# Shaping a nanobody against charged multivesicular body protein 3

The surface this nanobody covers is mostly helical, with a short loop at one side, and it mixes hydrophobic side chains with acidic ones. It belongs to charged multivesicular body protein 3 from Tritrichomonas foetus, and the sequence used may be just one domain. All structures and outcomes here are computed predictions, and none has been checked by experiment.

Target sequence: MMNQVVRLPEVQATMCKLQQEMQKSGIAQEMMDDAMDAIDDTEPEDQELATKLIYNQIVGEINKAGTKQIEPIPIDPTEIQENPELVKLAAS

Starting nanobody: EVQLVESGGGLVQAGGSLGLSCSASGLSSGFHTLGWYRQAPGKQREFVARIGTFGITNYADTVKGRFTISRDNAKNTVYLQMNSLKPEDTAVYYCSSKDSYGDEYWGQGTLVTVSS

The predicted pose of the binder on its target:
Amino acid sequence: MMNQVVRLPEVQATMCKLQQEMQKSGIAQEMMDDAMDAIDDTEPEDQELATKLIYNQIVGEINKAGTKQIEPIPIDPTEIQENPELVKLAAS
Amino acid sequence: EVQLVESGGGLVQAGGSLGLSCSASGLSSGFHTLGWYRQAPGKQREFVARIGTFGITNYADTVKGRFTISRDNAKNTVYLQMNSLKPEDTAVYYCSSKDSYGDEYWGQGTLVTVSS
């Protein structure tokens, strides 16, 4: 659980849900740690969008493994295009 | 099967620059950490630099400000740009990868020699 780090409630809820799915899929905790570091390194006003992008990327990897199909969070692509940091994140 | 192949090593004068690359094959998409370690003769292998799945970088204190790690996910390639090289940087440099399940993979290494 991420109770030692203060973040926006939406970020914490989304990443807690993701951690549960990652544990079910056998993905190492280090990957969650890397994801949280990337969110924390993002400007506060962009953190919710960065969280959705990271969530969708990890969900994509879980879905490729073929055992479960988790729906991605909808993202308006126009919200990303003017932020080079988020464009990089989306391209990964 | 995962394969990591380093290139770019060679002989360079102190103060010079050298770029290393590591081509990765057999990895799952972009879901992995890539890094560089080095081992000088008679010493233990040491961490140099790491770039995480989502682009966060970390450096050993001895190389901060001189070395830059980057990755090209389309090519599955990690790079290490080494500037202001010192004789102490002489080592075999190893590419490493850690996948989403925690498994580690290593290249064969490339020799960098920095002459004074």
């Amino acid at each position: 659980m991420m109770n030692q780090v203060v973040r926006l409630p939406e970020v914490q809820a989304t990443m807690c849900k993701l951690q549960q799915e990652m544990q079910k899929s056998g993905i190492a905790q280090e990957m969650m740690d890397d994801a949280m570091d990337a969110i924390d390194d993002t400007e506060p006003e962009d953190q919710e969008l960065a969280t959705k992008l990271i969530y969708n990327q990890i969900v994509g990897e879980i879905n490729k493994a073929g055992t479960k199909q988790i729906e991605p969070i909808p993202i308006d692509p126009t919200e990303i295009q003017e932020n080079p940091e988020l464009v990089k994140l989306a391209a990964s | 099967e995962v394969q990591l192949v380093e290139s770019g090593g060679g002989l360079v004068q102190a103060g010079g620059s050298l770029g290393l690359s590591c081509s990765a094959s057999g990895l799952s998409s972009g879901f992995h950490t890539l890094g560089w370690y080095r081992q000088a003769p008679g010493k233990q292998r040491e961490f140099v630099a790491r770039i995480g799945t989502f682009g966060i970088t970390n450096y050993a204190d001895t190389v901060k400000g001189r070395f830059t790690i980057s990755r090209d996910n389309a090519k599955n390639t990690v790079y290490l740009q080494m500037n202001s090289l010192k004789p102490e940087d002489t080592a075999v440099y190893y590419c490493s990868s850690k996948d989403s399940y925690g498994d580690e993979y290593w290249g064969q290494g490339t020799l960098v020699t920095v002459s004074s």

Numbering runs sequentially along each chain and follows no antibody scheme. Each trial makes one substitution in the current lead, which is initially the starting nanobody.

## Contacts across the three binding loops

The first trial changes phenylalanine 54 to tyrosine in the binder's CDR2. The original ring lies against the target's Met31, Asp34, Ala35, Ala38, Ile54, Ile58 and Leu89. Predicted affinity is much lower, and the substitution is dropped. No reliable bound structure emerges, so there are no contacts to explain why one added hydroxyl costs so much in this design.

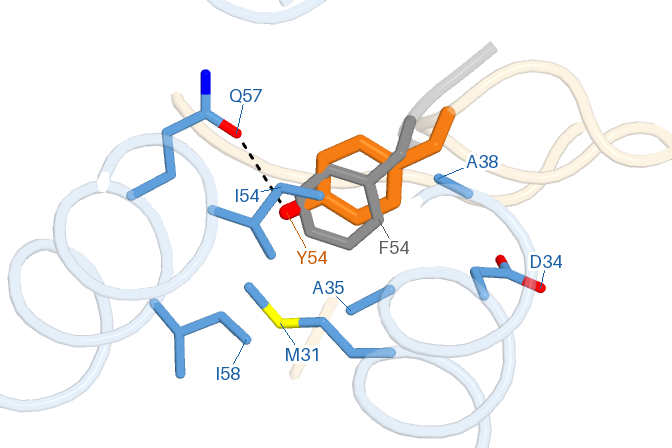
Phenylalanine 54 to tyrosine near the target's Met31, Asp34, Ile54 and Ile58, with the old side chain gray, the new one orange and target residues blue. In every panel, a dashed line is a polar contact in that particular model; some don't hold up in repeat predictions, and the text doesn't count them.

Next comes glycine 30 to isoleucine in CDR1, where the glycine has no consistent contact with the target. Computed binding goes down, and the model cannot place the binder with confidence. Glycine permits backbone shapes that a branched residue resists, which may matter for this loop.

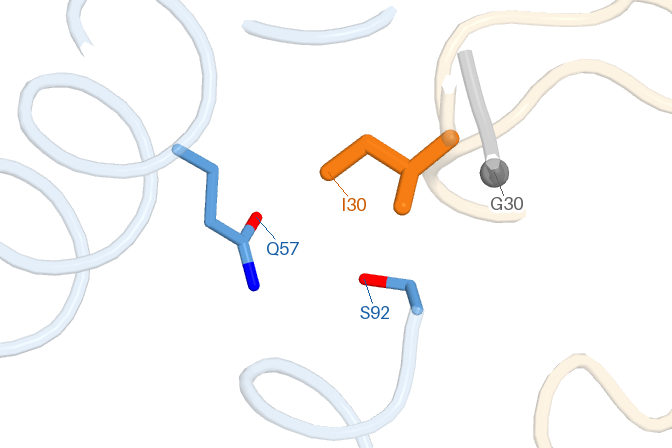
Glycine 30 to isoleucine, with the target's Gln57 and Ser92.

In CDR3, tyrosine 101 to glycine removes a ring that rests on Gly26 and Ile27 in the target's loop. Predicted affinity decreases, and the binding arrangement becomes uncertain. The ring probably helps seat CDR3 against that loop.

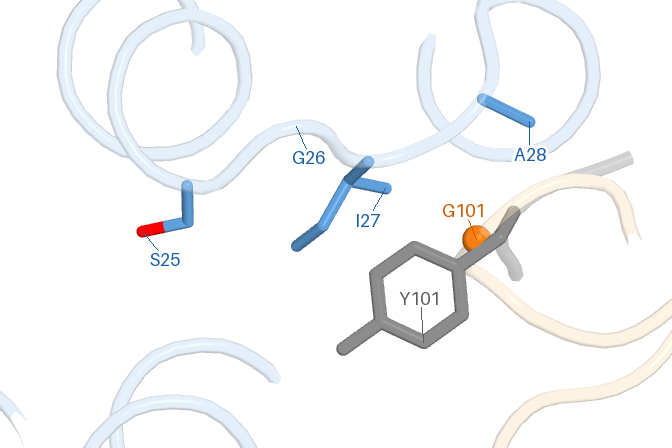
Tyrosine 101 to glycine beside the target's Ser25, Gly26, Ile27 and Ala28.

Serine 29 to glutamate replaces a CDR1 residue that hydrogen-bonds to the target's Glu61. Predicted affinity is essentially unchanged, so the serine stays. The glutamate finds no lasting partner, which suggests that the original hydrogen bond contributes little.

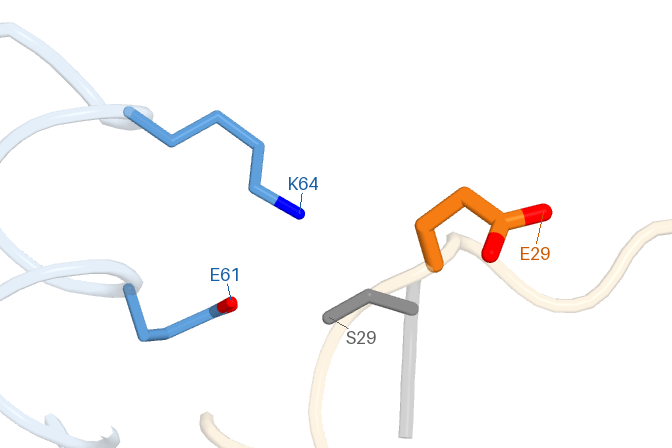
Serine 29 to glutamate, with the target's Glu61 and Lys64.

Tyrosine 101 to asparagine puts a small amide in place of the ring on the target's Gly26 and Ile27. This is predicted to diminish binding sharply, and no dependable complex is found. Like glycine, asparagine lacks a broad nonpolar face, a plausible reason why neither can stand in for tyrosine.

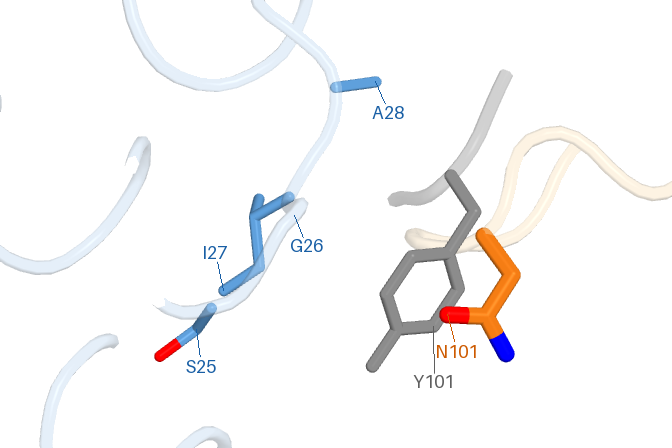
Tyrosine 101 to asparagine next to the target's Gly26, Ile27 and Ala28.

With serine 29 to lysine, a positive charge replaces the hydroxyl bonded to the target's Glu61. Computed binding stays about level, and the current lead is retained. The lysine only grazes Glu61, while the binder's Phe54 gains the target's Gln57 and loses Ala38. An opposite charge nearby does not guarantee a salt bridge.

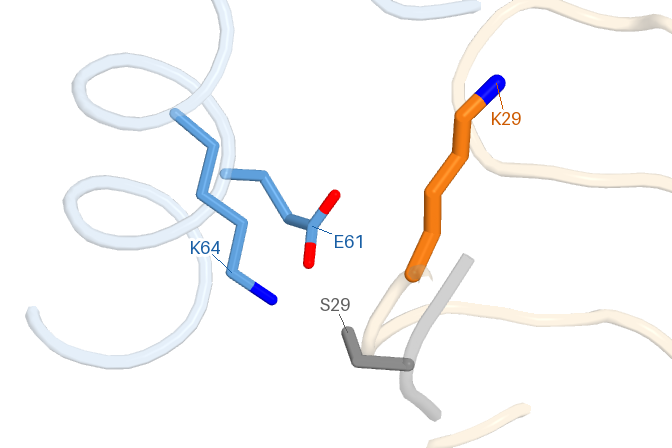
Serine 29 to lysine near the target's Glu61 and Lys64.

Aspartate 99 to asparagine neutralizes a CDR3 residue with no regular target contact. The prediction hardly moves, and the substitution is not kept. The asparagine also stays clear of the target. Elsewhere, the binder's Arg50 forms a salt bridge with the target's Glu30 and the binder's Phe54 leaves Ala38, with no evident net benefit.

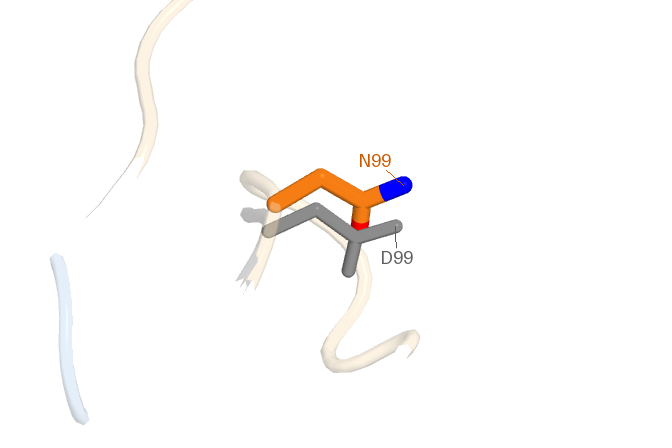
Aspartate 99 to asparagine, with no target residue near enough to draw.

## The hydrophobic face of the helices

Phenylalanine 54 to leucine puts an aliphatic side chain where the ring spans the target's Met31, Ala35, Ile54, Ile58 and their neighbors. It comes out far behind in the prediction, without a trustworthy bound structure. Hydrophobicity alone seems insufficient, perhaps because leucine lacks the ring's reach and flat shape.

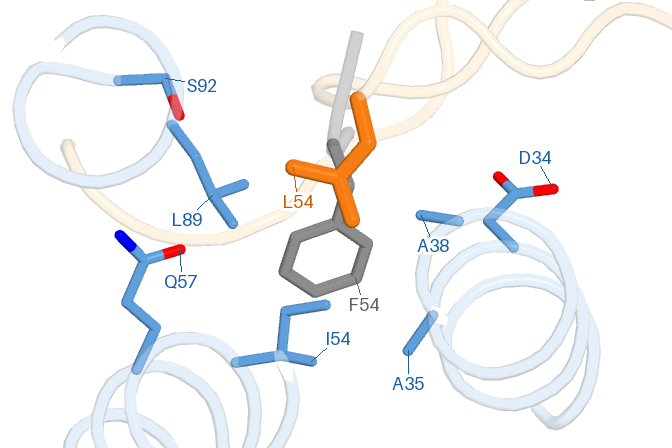
Phenylalanine 54 to leucine among the target's Ala35, Ala38, Ile54 and Leu89.

Phenylalanine 54 to serine offers the same patch a small polar residue. Predicted affinity decreases steeply, and again the model settles on no clear placement. Serine would presumably leave most of this nonpolar surface uncovered.

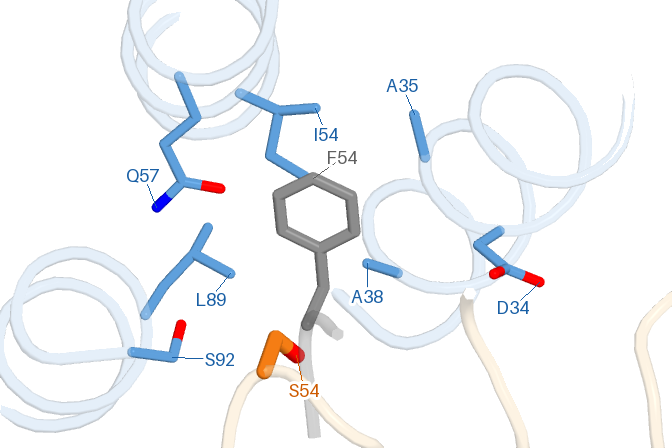
Phenylalanine 54 to serine, with the target's Asp34, Ala35, Ile54 and Leu89.

Back in CDR3, serine 100 to phenylalanine alters a residue whose only contact is a backbone-to-backbone hydrogen bond with the target's Ala28. Computed binding goes up, and this design becomes the current lead. The backbone bond survives, and the ring now packs against the target's Ile27, Met31, Ile58, Glu61 and Ile62. The binder's Thr53 also gains a backbone hydrogen bond to the target's Asp34, while its Tyr101 loses Gly26. The likely reason for the gain is that the ring buries a largely hydrophobic patch that serine could not reach.

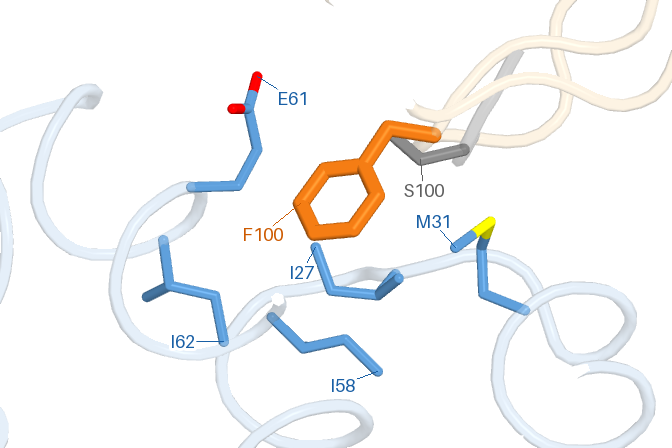
Serine 100 to phenylalanine amid the target's Ile27, Met31, Ile58, Glu61 and Ile62.

Phenylalanine 54 to tyrosine is now tried with Phe100 in place. In this design the old ring contacts the target's Asp34, Ala35, Ala38, Ile54 and Ile58. Predicted affinity is higher, and the tyrosine is carried forward. It gives up Ile58 but adds Met31, Leu89 and Ser92, along with a hydrogen bond to Gln57 and a backbone hydrogen bond to Asp34. Nearby, the binder's Ile56 picks up the target's Asp34, and its Phe31 loses Ile58.

The same substitution fared badly in the first trial, and the two backgrounds differ only at binder position 100. Phe100 may steady the complex enough for the tyrosine to settle with a partner for its hydroxyl.

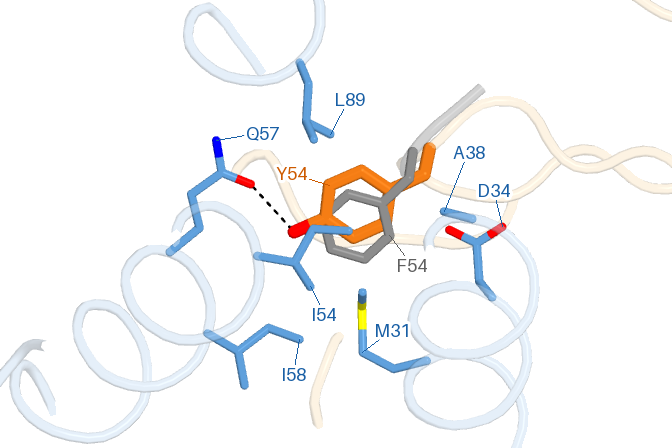
Phenylalanine 54 to tyrosine, with the target's Met31, Asp34, Ile54, Gln57 and Leu89.

## Around the acidic side of the helix

Isoleucine 56 to arginine changes a CDR2 residue lying on the target's Asp34, Asp37 and Ala38. The two designs come out roughly even in the prediction, so isoleucine remains. Arginine contacts the target's Asp33, Asp34 and Asp37, with a backbone hydrogen bond to Asp34 and a salt bridge to Asp37, but it loses Ala38. The cost of stripping water from those charges may cancel the benefit of pairing them.

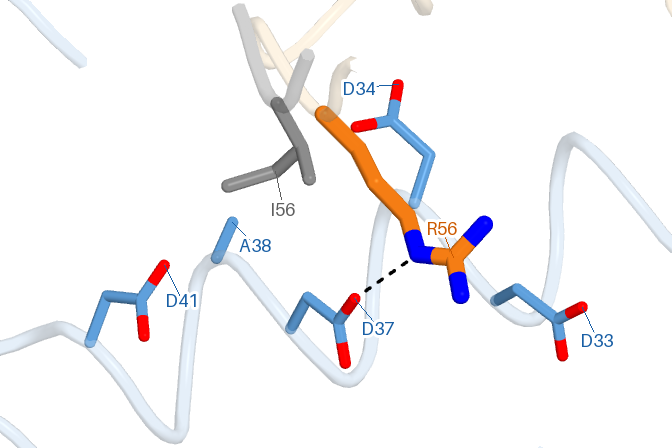
Isoleucine 56 to arginine beside the target's Asp33, Asp34, Asp37 and Ala38.

Glycine 52 to glutamate adds a side chain where CDR2 just brushes the target's Asp34. Computed binding goes down a long way, no convincing complex is produced, and the glycine stays. Crowding and repulsion from the acidic helix are both plausible, and this trial cannot separate them.

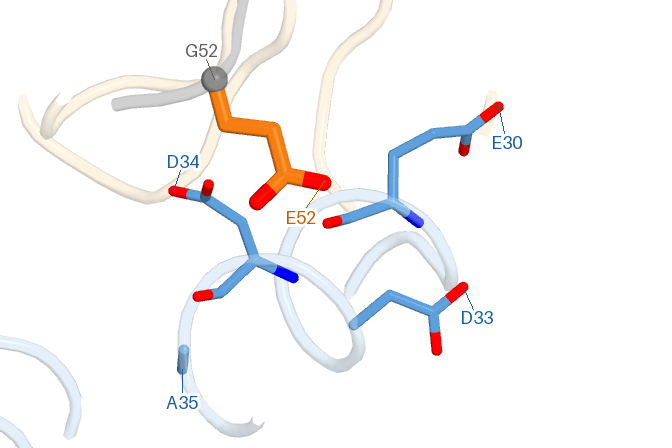
Glycine 52 to glutamate, laid onto the earlier design's pose, near the target's Glu30, Asp33 and Asp34.

In CDR1, threonine 33 to phenylalanine enlarges a residue that by now makes only glancing contact with the target's Glu30. Predicted affinity is lower, so the threonine is kept. The ring does pack against the target's Glu30, Met31 and Asp34, but the binder's Tyr54 loses Met31. The added bulk may disturb a neighbor while covering carboxylates that are better left hydrated.

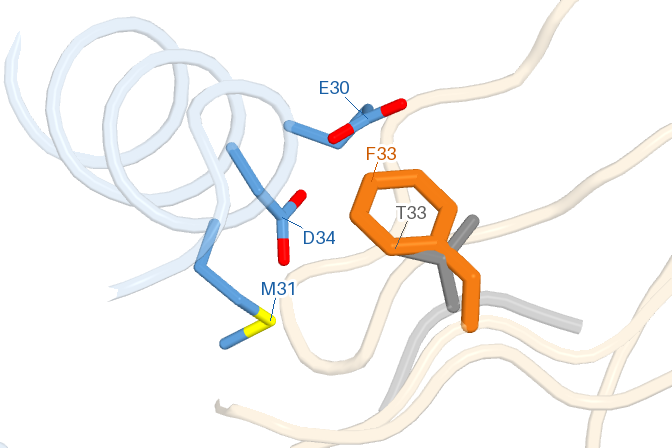
Threonine 33 to phenylalanine against the target's Glu30, Met31 and Asp34.

Threonine 53 to histidine alters a CDR2 residue that makes a backbone hydrogen bond to the target's Asp34. It is predicted to boost binding and joins the current lead. Histidine keeps that same bond and adds no other, so the contacts leave the improvement unexplained.

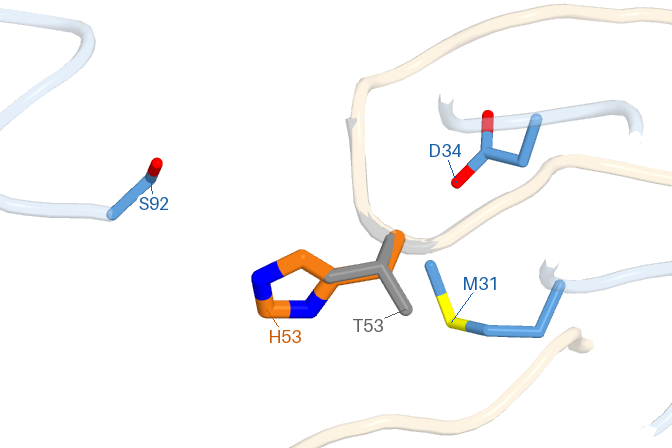
Threonine 53 to histidine, with the target's Met31, Asp34 and Ser92.

Lysine 98 to glutamate reverses the charge of a CDR3 residue that leans on the target's Glu30 and forms a salt bridge with it. Predicted affinity is far lower, with no well-defined binding mode, and the lysine stays. The substitution probably turns an attraction into a repulsion between carboxylates.

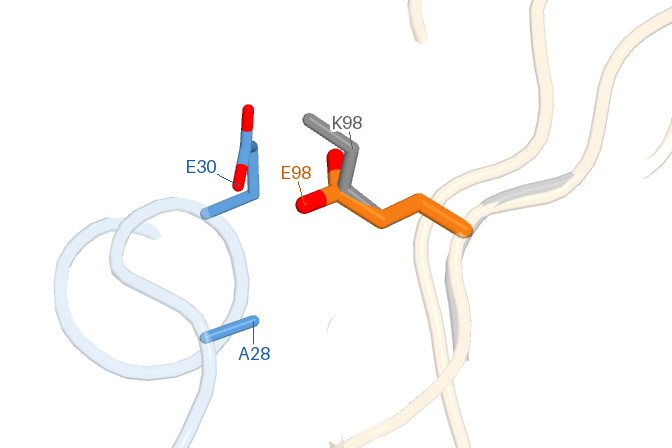
Lysine 98 to glutamate, laid onto the earlier design's pose, by the target's Ala28 and Glu30.

## The CDR2 ring between the helices

Tyrosine 54 to phenylalanine removes the hydroxyl from a residue that packs on the target's Met31, Asp34, Ala35, Ala38, Ile54 and Leu89 and hydrogen-bonds to Gln57 and Asp34. It comes out behind in the prediction, and tyrosine is retained. Phenylalanine keeps the backbone bond to Asp34 and most of the packing, but trades Met31 for Ile58 and loses the Gln57 bond. The binder's Ile56 also reaches the target's Asp41. This supports the idea that the hydroxyl is useful once Phe100 is present.

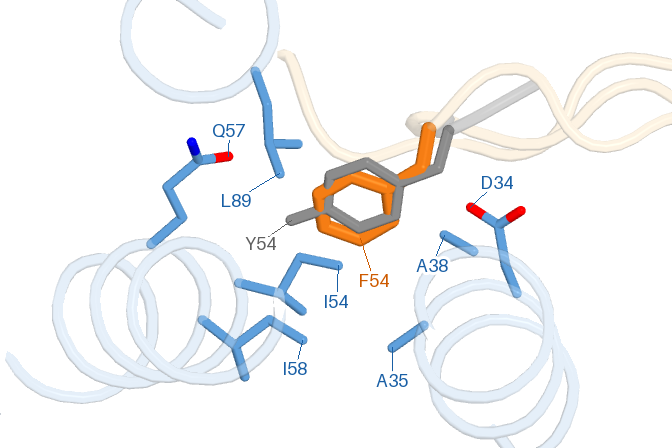
Tyrosine 54 to phenylalanine among the target's Asp34, Ile54, Gln57, Ile58 and Leu89.

## What this target wants

The best design combines serine 100 to phenylalanine, phenylalanine 54 to tyrosine and threonine 53 to histidine. Its predicted affinity is much higher than that of the starting nanobody, and its interface is modelled with confidence.

Final nanobody: EVQLVESGGGLVQAGGSLGLSCSASGLSSGFHTLGWYRQAPGKQREFVARIGHYGITNYADTVKGRFTISRDNAKNTVYLQMNSLKPEDTAVYYCSSKDFYGDEYWGQGTLVTVSS

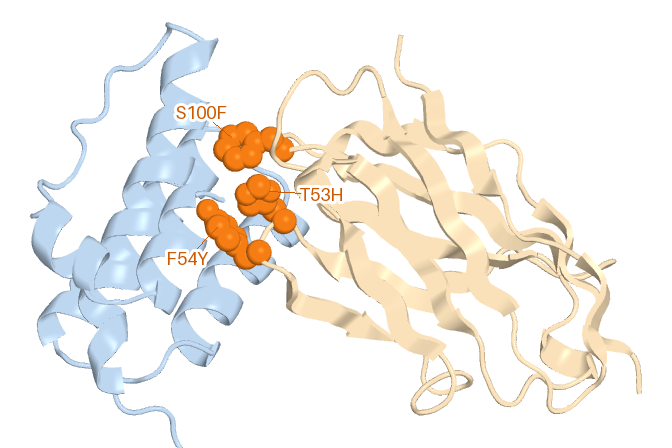
The whole final complex, with the target pale blue, the binder pale orange and the side chains that differ from the start as orange spheres.

The predictions favor aromatic rings on the target's hydrophobic face. The binder's Phe100 covers the patch around the target's Ile27, Met31, Ile58 and Ile62 while keeping its backbone bond to Ala28. Binder position 54 needs a ring over the target's Ala35, Ala38, Ile54 and Leu89, and tyrosine, which can bond to Gln57, is preferred only alongside Phe100. The binder's Tyr101 rests on the target's Ile27, and its Phe31, never varied, adds packing on Met31, Gln57 and Glu61.

On the acidic side, the predictions favor a positive residue at binder position 98 facing the target's Glu30, and histidine over threonine at binder position 53. Extra positive charge is no general remedy, since lysine at binder position 29, arginine at 56 and neutralizing Asp99 all make little difference.

The things to avoid in the binder, according to the predictions, are small or aliphatic residues at 54, shrinking Tyr101, acidic residues at 52 or 98, and bulky replacements for Gly30 or Thr33.